# Nanobody replacements at an acylphosphatase interface

The target is acylphosphatase: MNEQQQTRLTATVTGTVQGVGFRYYTRKRALALGLSGIASNRADGSVLIVAEGADRAVHELASWLGSAAAPGRVNDVDGSYGAPTGEFTDFSTE

The starting binder is a nanobody, numbered sequentially like the target: QVQLQESGGGSVQPGGSLTLSCAASGYGYRTLMSGWFRQAPGKENEGVAAINEVSGELTYADSVKGRFTISRDNAKDTVYLRMNSLKPEDTAIYYCASLAVNRRTGILKRYWGQGTQVTVSS

In silico complex, binder last:
């Protein structure tokens, strides 16, 4: 794994993931991994995660999203990896 | 493309033990998470235990900590859930799950096994 390469994850997380602290803990984990991006509640009850940073760190966040550690219940994670845009300076929630 | 097959379910009395196995197969994928979920009658699906395949970190639901152990045998490409001190509340269909990325397309998806029944009763 080339830890110096930058990547971008865009993922939609479905399940019982709104109103349960999911965005808060996603941000906390992302910051601990040195990632920038955003976790956004969507009108359909899902959470959109966009994360940019070192390849290993972004993949590690994706793994955490599917784990038993996140609050609520994650049913599915649907996403893709791509080129970073550099648009984020922090990791926020909305 | 990713196929997961569970085994080891069954009936046991309270206080008993079972070990579940999940054999994985598939080509061209990088696995990021391997784990176990369960669904009891009339309840929502819940995560039980998982392996972060990037870091090696193990996670457990609070309800099973100290009683369940997740592990991997890399040579057999198999993930295990050792369940000790079983309670009637552990009765559920247990599903093996994988979160994996297609190496060619970069698409990330979760894959599920078909489930295995665990029943804990007198």
């Amino acid at each position: 794994m080339n830890e110096q390469q930058q990547t971008r994850l865009t993922a939609t997380v479905t399940g019982t993931v709104q109103g349960v602290g999911f965005r808060y803990y996603t941000r906390k984990r992302a910051l601990a991994l040195g990632l920038s991006g955003i976790a956004s509640n969507r009108a359909d009850g899902s959470v959109l995660i966009v994360a940019e940073g070192a390849d290993r760190a972004v993949h590690e966040l994706a793994s955490w999203l599917g784990s038993a550690a996140a609050p609520g219940r994650v049913n599915d994670v649907d996403g893709s990896y791509g080129a970073p845009t550099g648009e984020f300076t922090d990791f926020s929630t909305e | 493309q990713v196929q997961l097959q569970e085994s080891g379910g069954g009936s046991v009395q309270p206080g008993g033990s079972l070990t579940l196995s999940c054999a994985a197969s598939g080509y061209g994928y990088r696995t990021l998470m391997s784990g176990w979920f369960r669904q009891a009658p009339g309840k929502e699906n819940e995560g039980v235990a998982a392996i972060n395949e990037v870091s090696g970190e193990l996670t457990y639901a609070d309800s099973v900590k100290g009683r369940f152990t997740i592990s991997r045998d890399n040579a057999k490409d198999t993930v295990y859930l050792r369940m000790n001190s079983l309670k009637p509340e552990d009765t559920a269909i247990y599903y093996c799950a994988s979160l994996a990325v297609n190496r060619r397309t970069g698409i990330l998806k979760r894959y599920w096994g078909q489930g295995t029944q665990v029943t804990v009763s007198s």

All structures and outcomes here are computed predictions that have not been tested by experiment.

## S55G

The binder's S55, in CDR2, rests against target E60. Does S55G reduce affinity?

Result: No, predicted affinity stays about the same, and the starting sequence remains the working design. G55 hydrogen-bonds to E60 through its backbone, while binder N52 and W112 gain hydrogen bonds to target E60 and D76, respectively. These may offset the lost side chain.

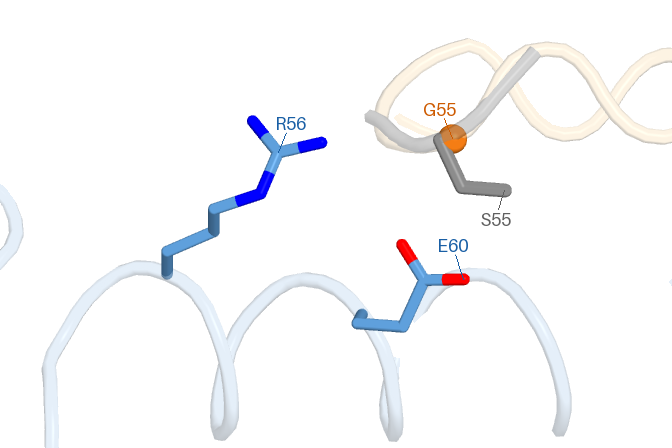
S55G near target R56 and E60, with the old side chain gray, the new residue orange and the target residues blue. Throughout, dashed lines are the polar contacts of just the one model drawn; the discussion ignores those that don't recur across predictions.

## L108G

In CDR3, binder L108 lies against target strand residues G79 and Y81 and forms a backbone hydrogen bond with G79. Would L108G hurt binding?

Result: Yes, it is predicted to hurt badly, so L108 stays. The variant cannot be placed reliably on the target. Glycine removes a hydrophobic side chain and loosens the backbone, which may undermine pairing with the strand.

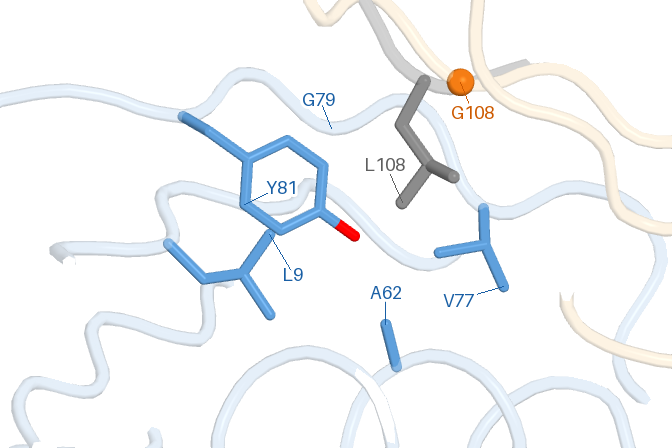
L108G with target V77, G79 and Y81.

## L99F

Binder L99, in CDR3, makes a hydrophobic contact with target V77. Is there reason to worry about L99F?

Result: Yes, binding is predicted to worsen, and L99 is kept. F99 touches target A62 and G66 as well as V77, but binder A50 loses contact with target S67, and binder R110 loses its hydrogen bond to the target's V74 backbone. The larger ring may push its neighbors out of place.

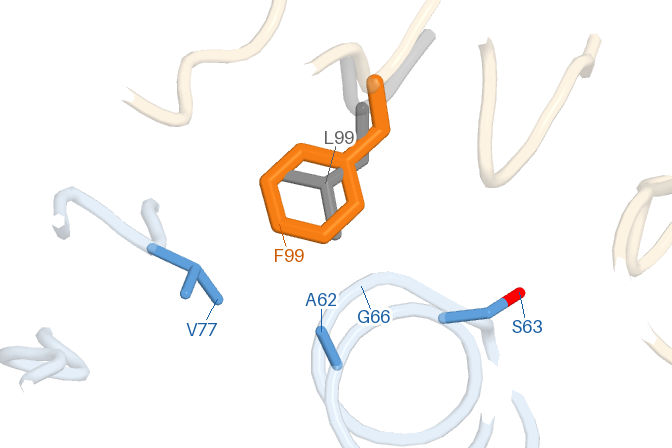
L99F with target A62, S63, G66 and V77.

## T59S

Binder T59, in CDR2, touches A69 in a target loop. Would T59S count as an affinity-maturing change?

Result: Yes, predicted affinity improves, and T59S enters the working design. S59 contacts both A68 and A69 of the target and hydrogen-bonds to the A68 backbone. Shedding threonine's methyl branch may let it settle against more of the loop.

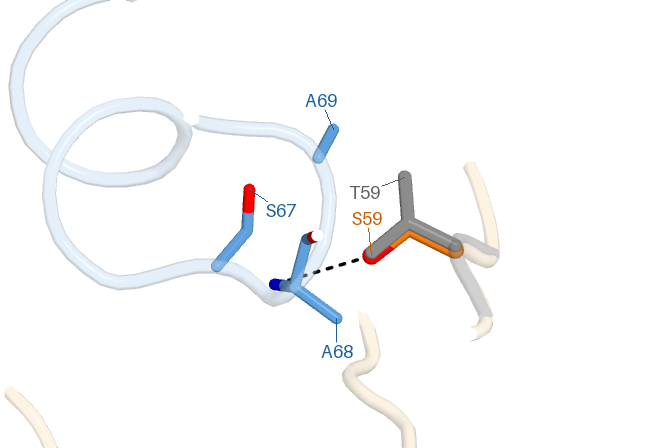
T59S with target S67, A68 and A69.

## K109R

Binder K109, in CDR3, forms a salt bridge with target D78. Does K109R lower affinity?

Result: No, computed affinity is essentially unchanged, and the working design keeps K109. Arginine makes the same salt bridge, suggesting that either positive side chain serves here.

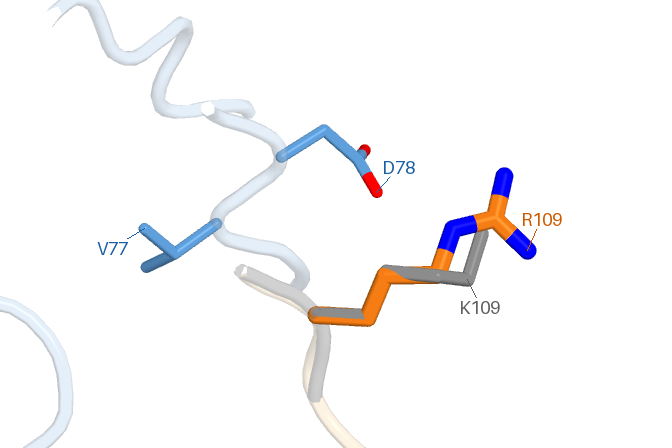
K109R with target V77 and D78.

## M33F

Binder M33, in CDR1, sits against G66 in a target helix. Would M33F hurt how the binder sticks?

Result: Yes, binding is expected to suffer greatly, so M33 remains. F33 touches target G66 and S67, but CDR2 gives up contacts: binder A50 with target S67, binder S55 with target E60, and the hydrogen bond from the binder's V54 backbone to target R56. A rigid ring probably fits this spot less readily than flexible methionine.

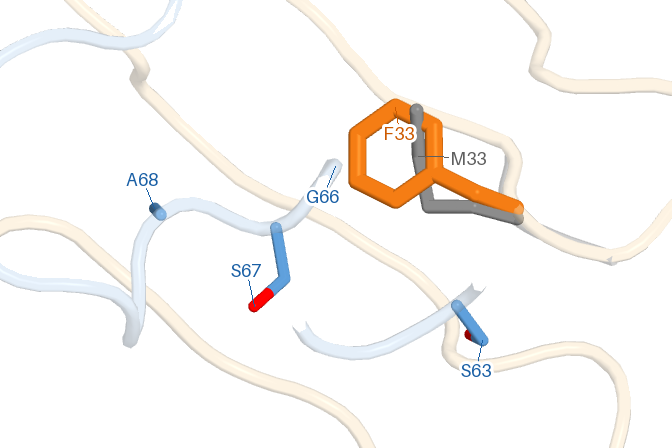
M33F with target S63, G66, S67 and A68.

## L108N

Binder L108 covers target G79 and Y81 while its backbone pairs with G79. Should L108N be a cause for concern?

Result: Yes, predicted binding is far worse, and leucine is retained. No dependable arrangement of the complex emerges. Asparagine is close to leucine in size but polar, so this outcome and that of L108G both point to a need for hydrophobic bulk.

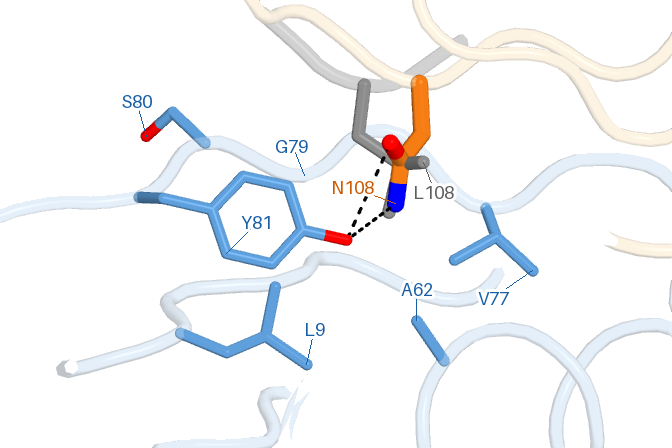
L108N with target V77, G79, S80 and Y81.

## R110M

Binder R110, in CDR3, leans on target G66 and hydrogen-bonds to the target backbone at G66, V74 and N75. Would R110M mature affinity?

Result: Yes, modelled affinity rises, and R110M joins T59S in the working design. M110 lies against target D76 and V77 and forms a backbone-to-backbone hydrogen bond with V77. Binder E46 also gains a salt bridge with target R73. Nonpolar packing and pairing along the strand seem to outweigh arginine's hydrogen bonds.

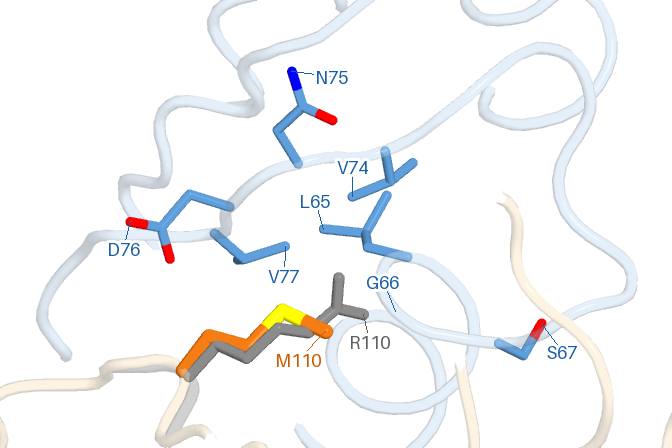
R110M with target G66, V74, N75, D76 and V77.

## S59Y

Binder S59 touches target A68 and A69 and hydrogen-bonds to the A68 backbone. Does S59Y reduce affinity?

Result: No, it raises predicted affinity, and the working design now carries Y59 and M110. Tyrosine keeps the same loop contacts, binder M33 gains contact with target S67, and the salt bridge to target R73 passes from binder E46 to binder E44. The broad ring may cover the two alanines more fully, though the shifts elsewhere could also contribute.

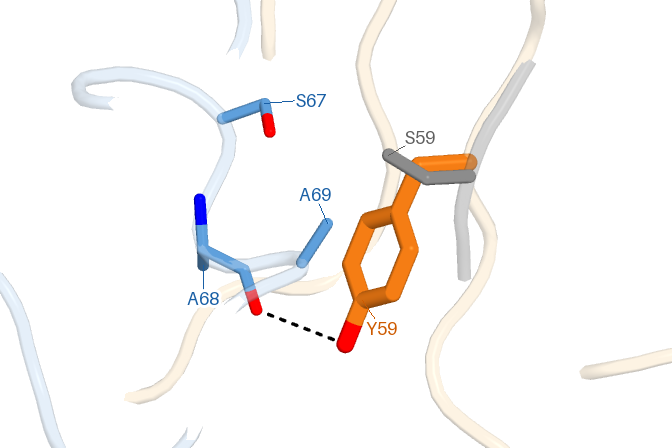
S59Y with target S67, A68 and A69.

## L32T

Binder L32, in CDR1, nestles against target helix residues H59 and S63, and its backbone hydrogen-bonds to S63. Would L32T harm binding?

Result: No, little effect is predicted, and L32 stays. T32 keeps the backbone bond but loses leucine's packing, and binder R30 and M33 lose contact with target H59 and G66, respectively. In possible compensation, binder N52 gains a hydrogen bond to the target's E60 backbone, and binder E57 no longer sits near the like charge of E60.

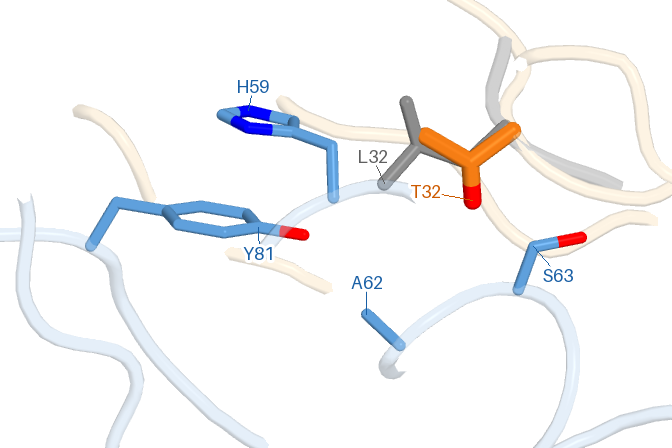
L32T with target H59, A62, S63 and Y81.

## L32R

Binder L32 offers an uncharged side chain to target H59 and S63. Is L32R something to worry about?

Result: Yes, predicted binding falls sharply, and the replacement is dropped. R32 touches and hydrogen-bonds to target H59 and keeps the backbone bond to S63, while binder R30 loses its contact with H59. These contacts hardly explain so large a fall, but confining a long, charged side chain here may be costly.

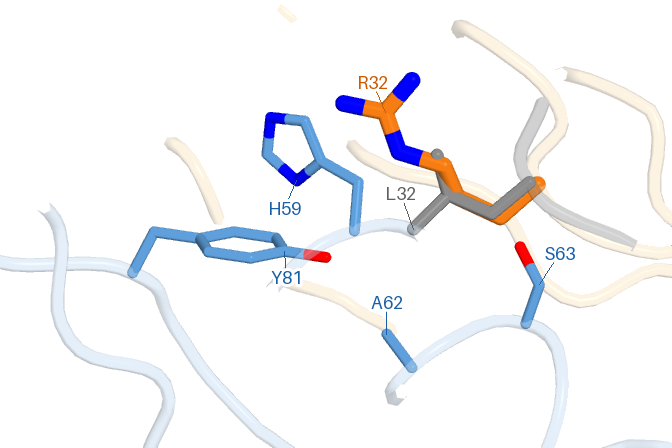
L32R with target H59, A62, S63 and Y81.

## L32N

With binder L32 still resting on target H59 and S63, would L32N be considered affinity-maturing?

Result: No, it erodes predicted affinity, and leucine remains. N32 touches target S63, keeps the backbone bond to it, and adds hydrogen bonds to the target's S63, Y81 and H59 backbone. Binder N52, however, loses its bond to S63. The new bonds may not repay the cost of stripping water from the amide.

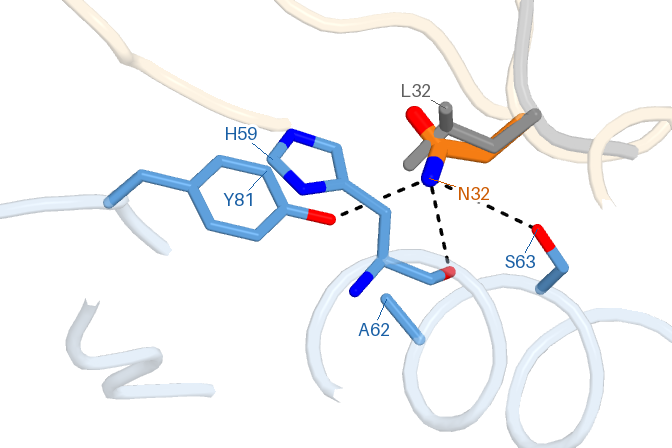
L32N with target H59, A62, S63 and Y81.

## Y59W

Binder Y59 spans target A68 and A69 and hydrogen-bonds to the A68 backbone. Does Y59W weaken affinity?

Result: No, predicted affinity holds about level, and the working design keeps Y59. W59 covers both alanines without the hydrogen bond, and binder E57 is no longer close to target E60. This suggests the bond is dispensable when an aromatic ring covers the loop.

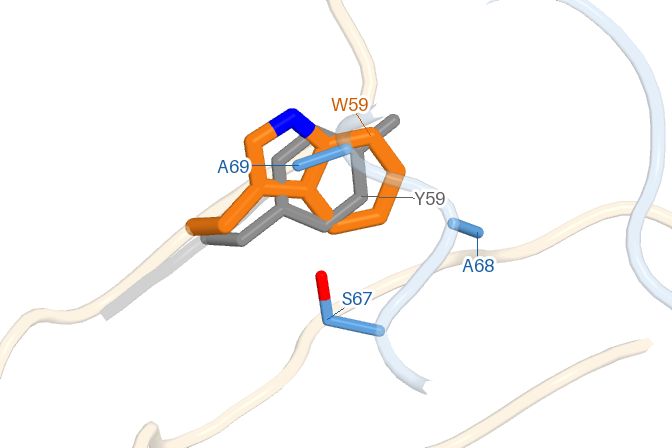
Y59W with target S67, A68 and A69.

## Y59M

The ring of binder Y59 lies across target A68 and A69. Would Y59M loosen the binder's hold?

Result: Yes, binding is predicted to weaken, so tyrosine stays. M59 touches target S67 and A69 but neither rests on A68 nor hydrogen-bonds to it. Since tryptophan manages without that bond, the lost packing against A68 is the likelier cause.

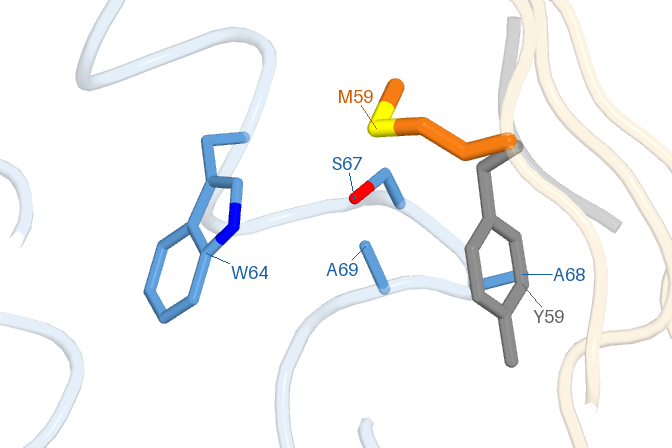
Y59M with target W64, S67, A68 and A69.

## S55K

Binder S55 touches the acidic target residue E60. Should a designer worry that S55K might spoil binding?

Result: Yes, computed binding is worse, and S55 is retained. K55 contacts E60 without forming a salt bridge. Meanwhile, binder E57 loses its salt bridge with target R29, and binder M33 loses contact with target S63. Lysine may disturb its neighbors while gaining little from its charge.

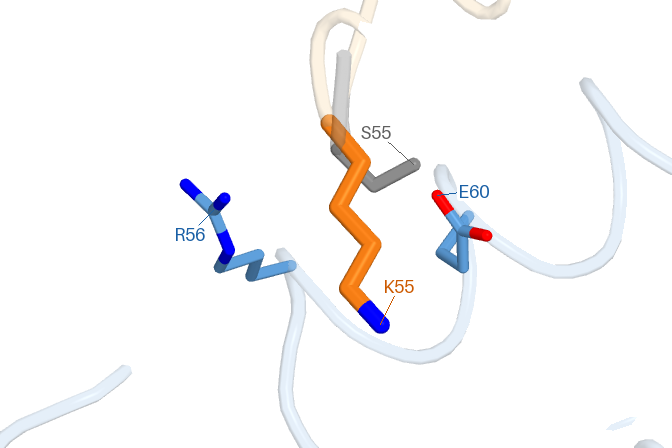
S55K with target R56 and E60.

## S55N

Binder S55 places a small polar side chain against target E60. Would S55N mature affinity?

Result: No, predicted affinity stays roughly flat, and the working design is unchanged. N55 keeps the contact with E60 and adds a hydrogen bond to it, while binder E57 no longer lies near E60. The new bond may simply replace one to water.

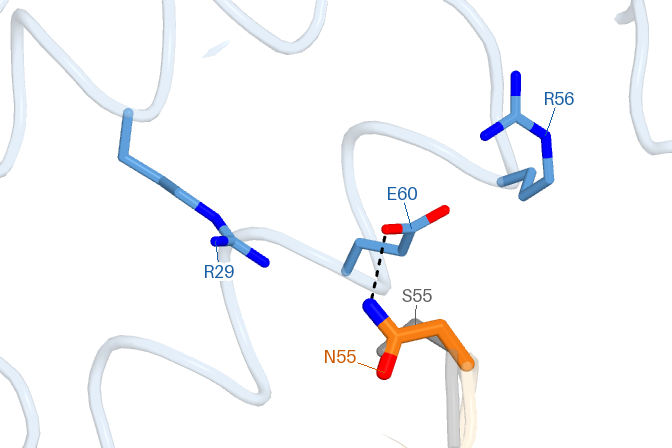
S55N with target R29, R56 and E60.

## T59Y/R110M

The best design overall carries T59Y/R110M and is predicted to bind far better than the starting nanobody, with a confidently modelled interface.

Its sequence is: QVQLQESGGGSVQPGGSLTLSCAASGYGYRTLMSGWFRQAPGKENEGVAAINEVSGELYYADSVKGRFTISRDNAKDTVYLRMNSLKPEDTAIYYCASLAVNRRTGILKMYWGQGTQVTVSS

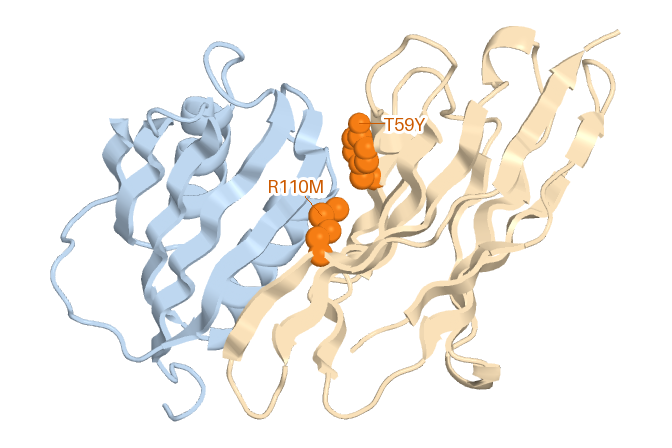
The whole T59Y/R110M complex, with the target pale blue, the binder pale orange and the side chains that differ from the start as orange spheres.

## What this target wants from a binder

The predictions favor a CDR3 that pairs with the target strand, joining the backbones of binder G106, L108 and M110 to target Y81, G79 and V77, respectively. Hydrophobic side chains accompany this pairing: leucine at binder positions 99 and 108, and methionine in preference to arginine at 110. Either lysine or arginine at 109 complements target D78.

At the target's A68 and A69, the predictions favor tyrosine or tryptophan at binder position 59. Along the target helix, they favor leucine or threonine at binder position 32, methionine at 33, and a small, uncharged residue at 55. Salt bridges from binder E44 to target R73 and from binder E57 to target R29 also feature in the modelled interface, though neither is tested directly.

The binder replacements to avoid, by these predictions, are glycine or asparagine at 108, phenylalanine at 33 or 99, arginine or asparagine at 32, methionine in place of the ring at 59, and lysine at 55. Several of these add local contacts while costing others, so a replacement is best judged across the whole interface.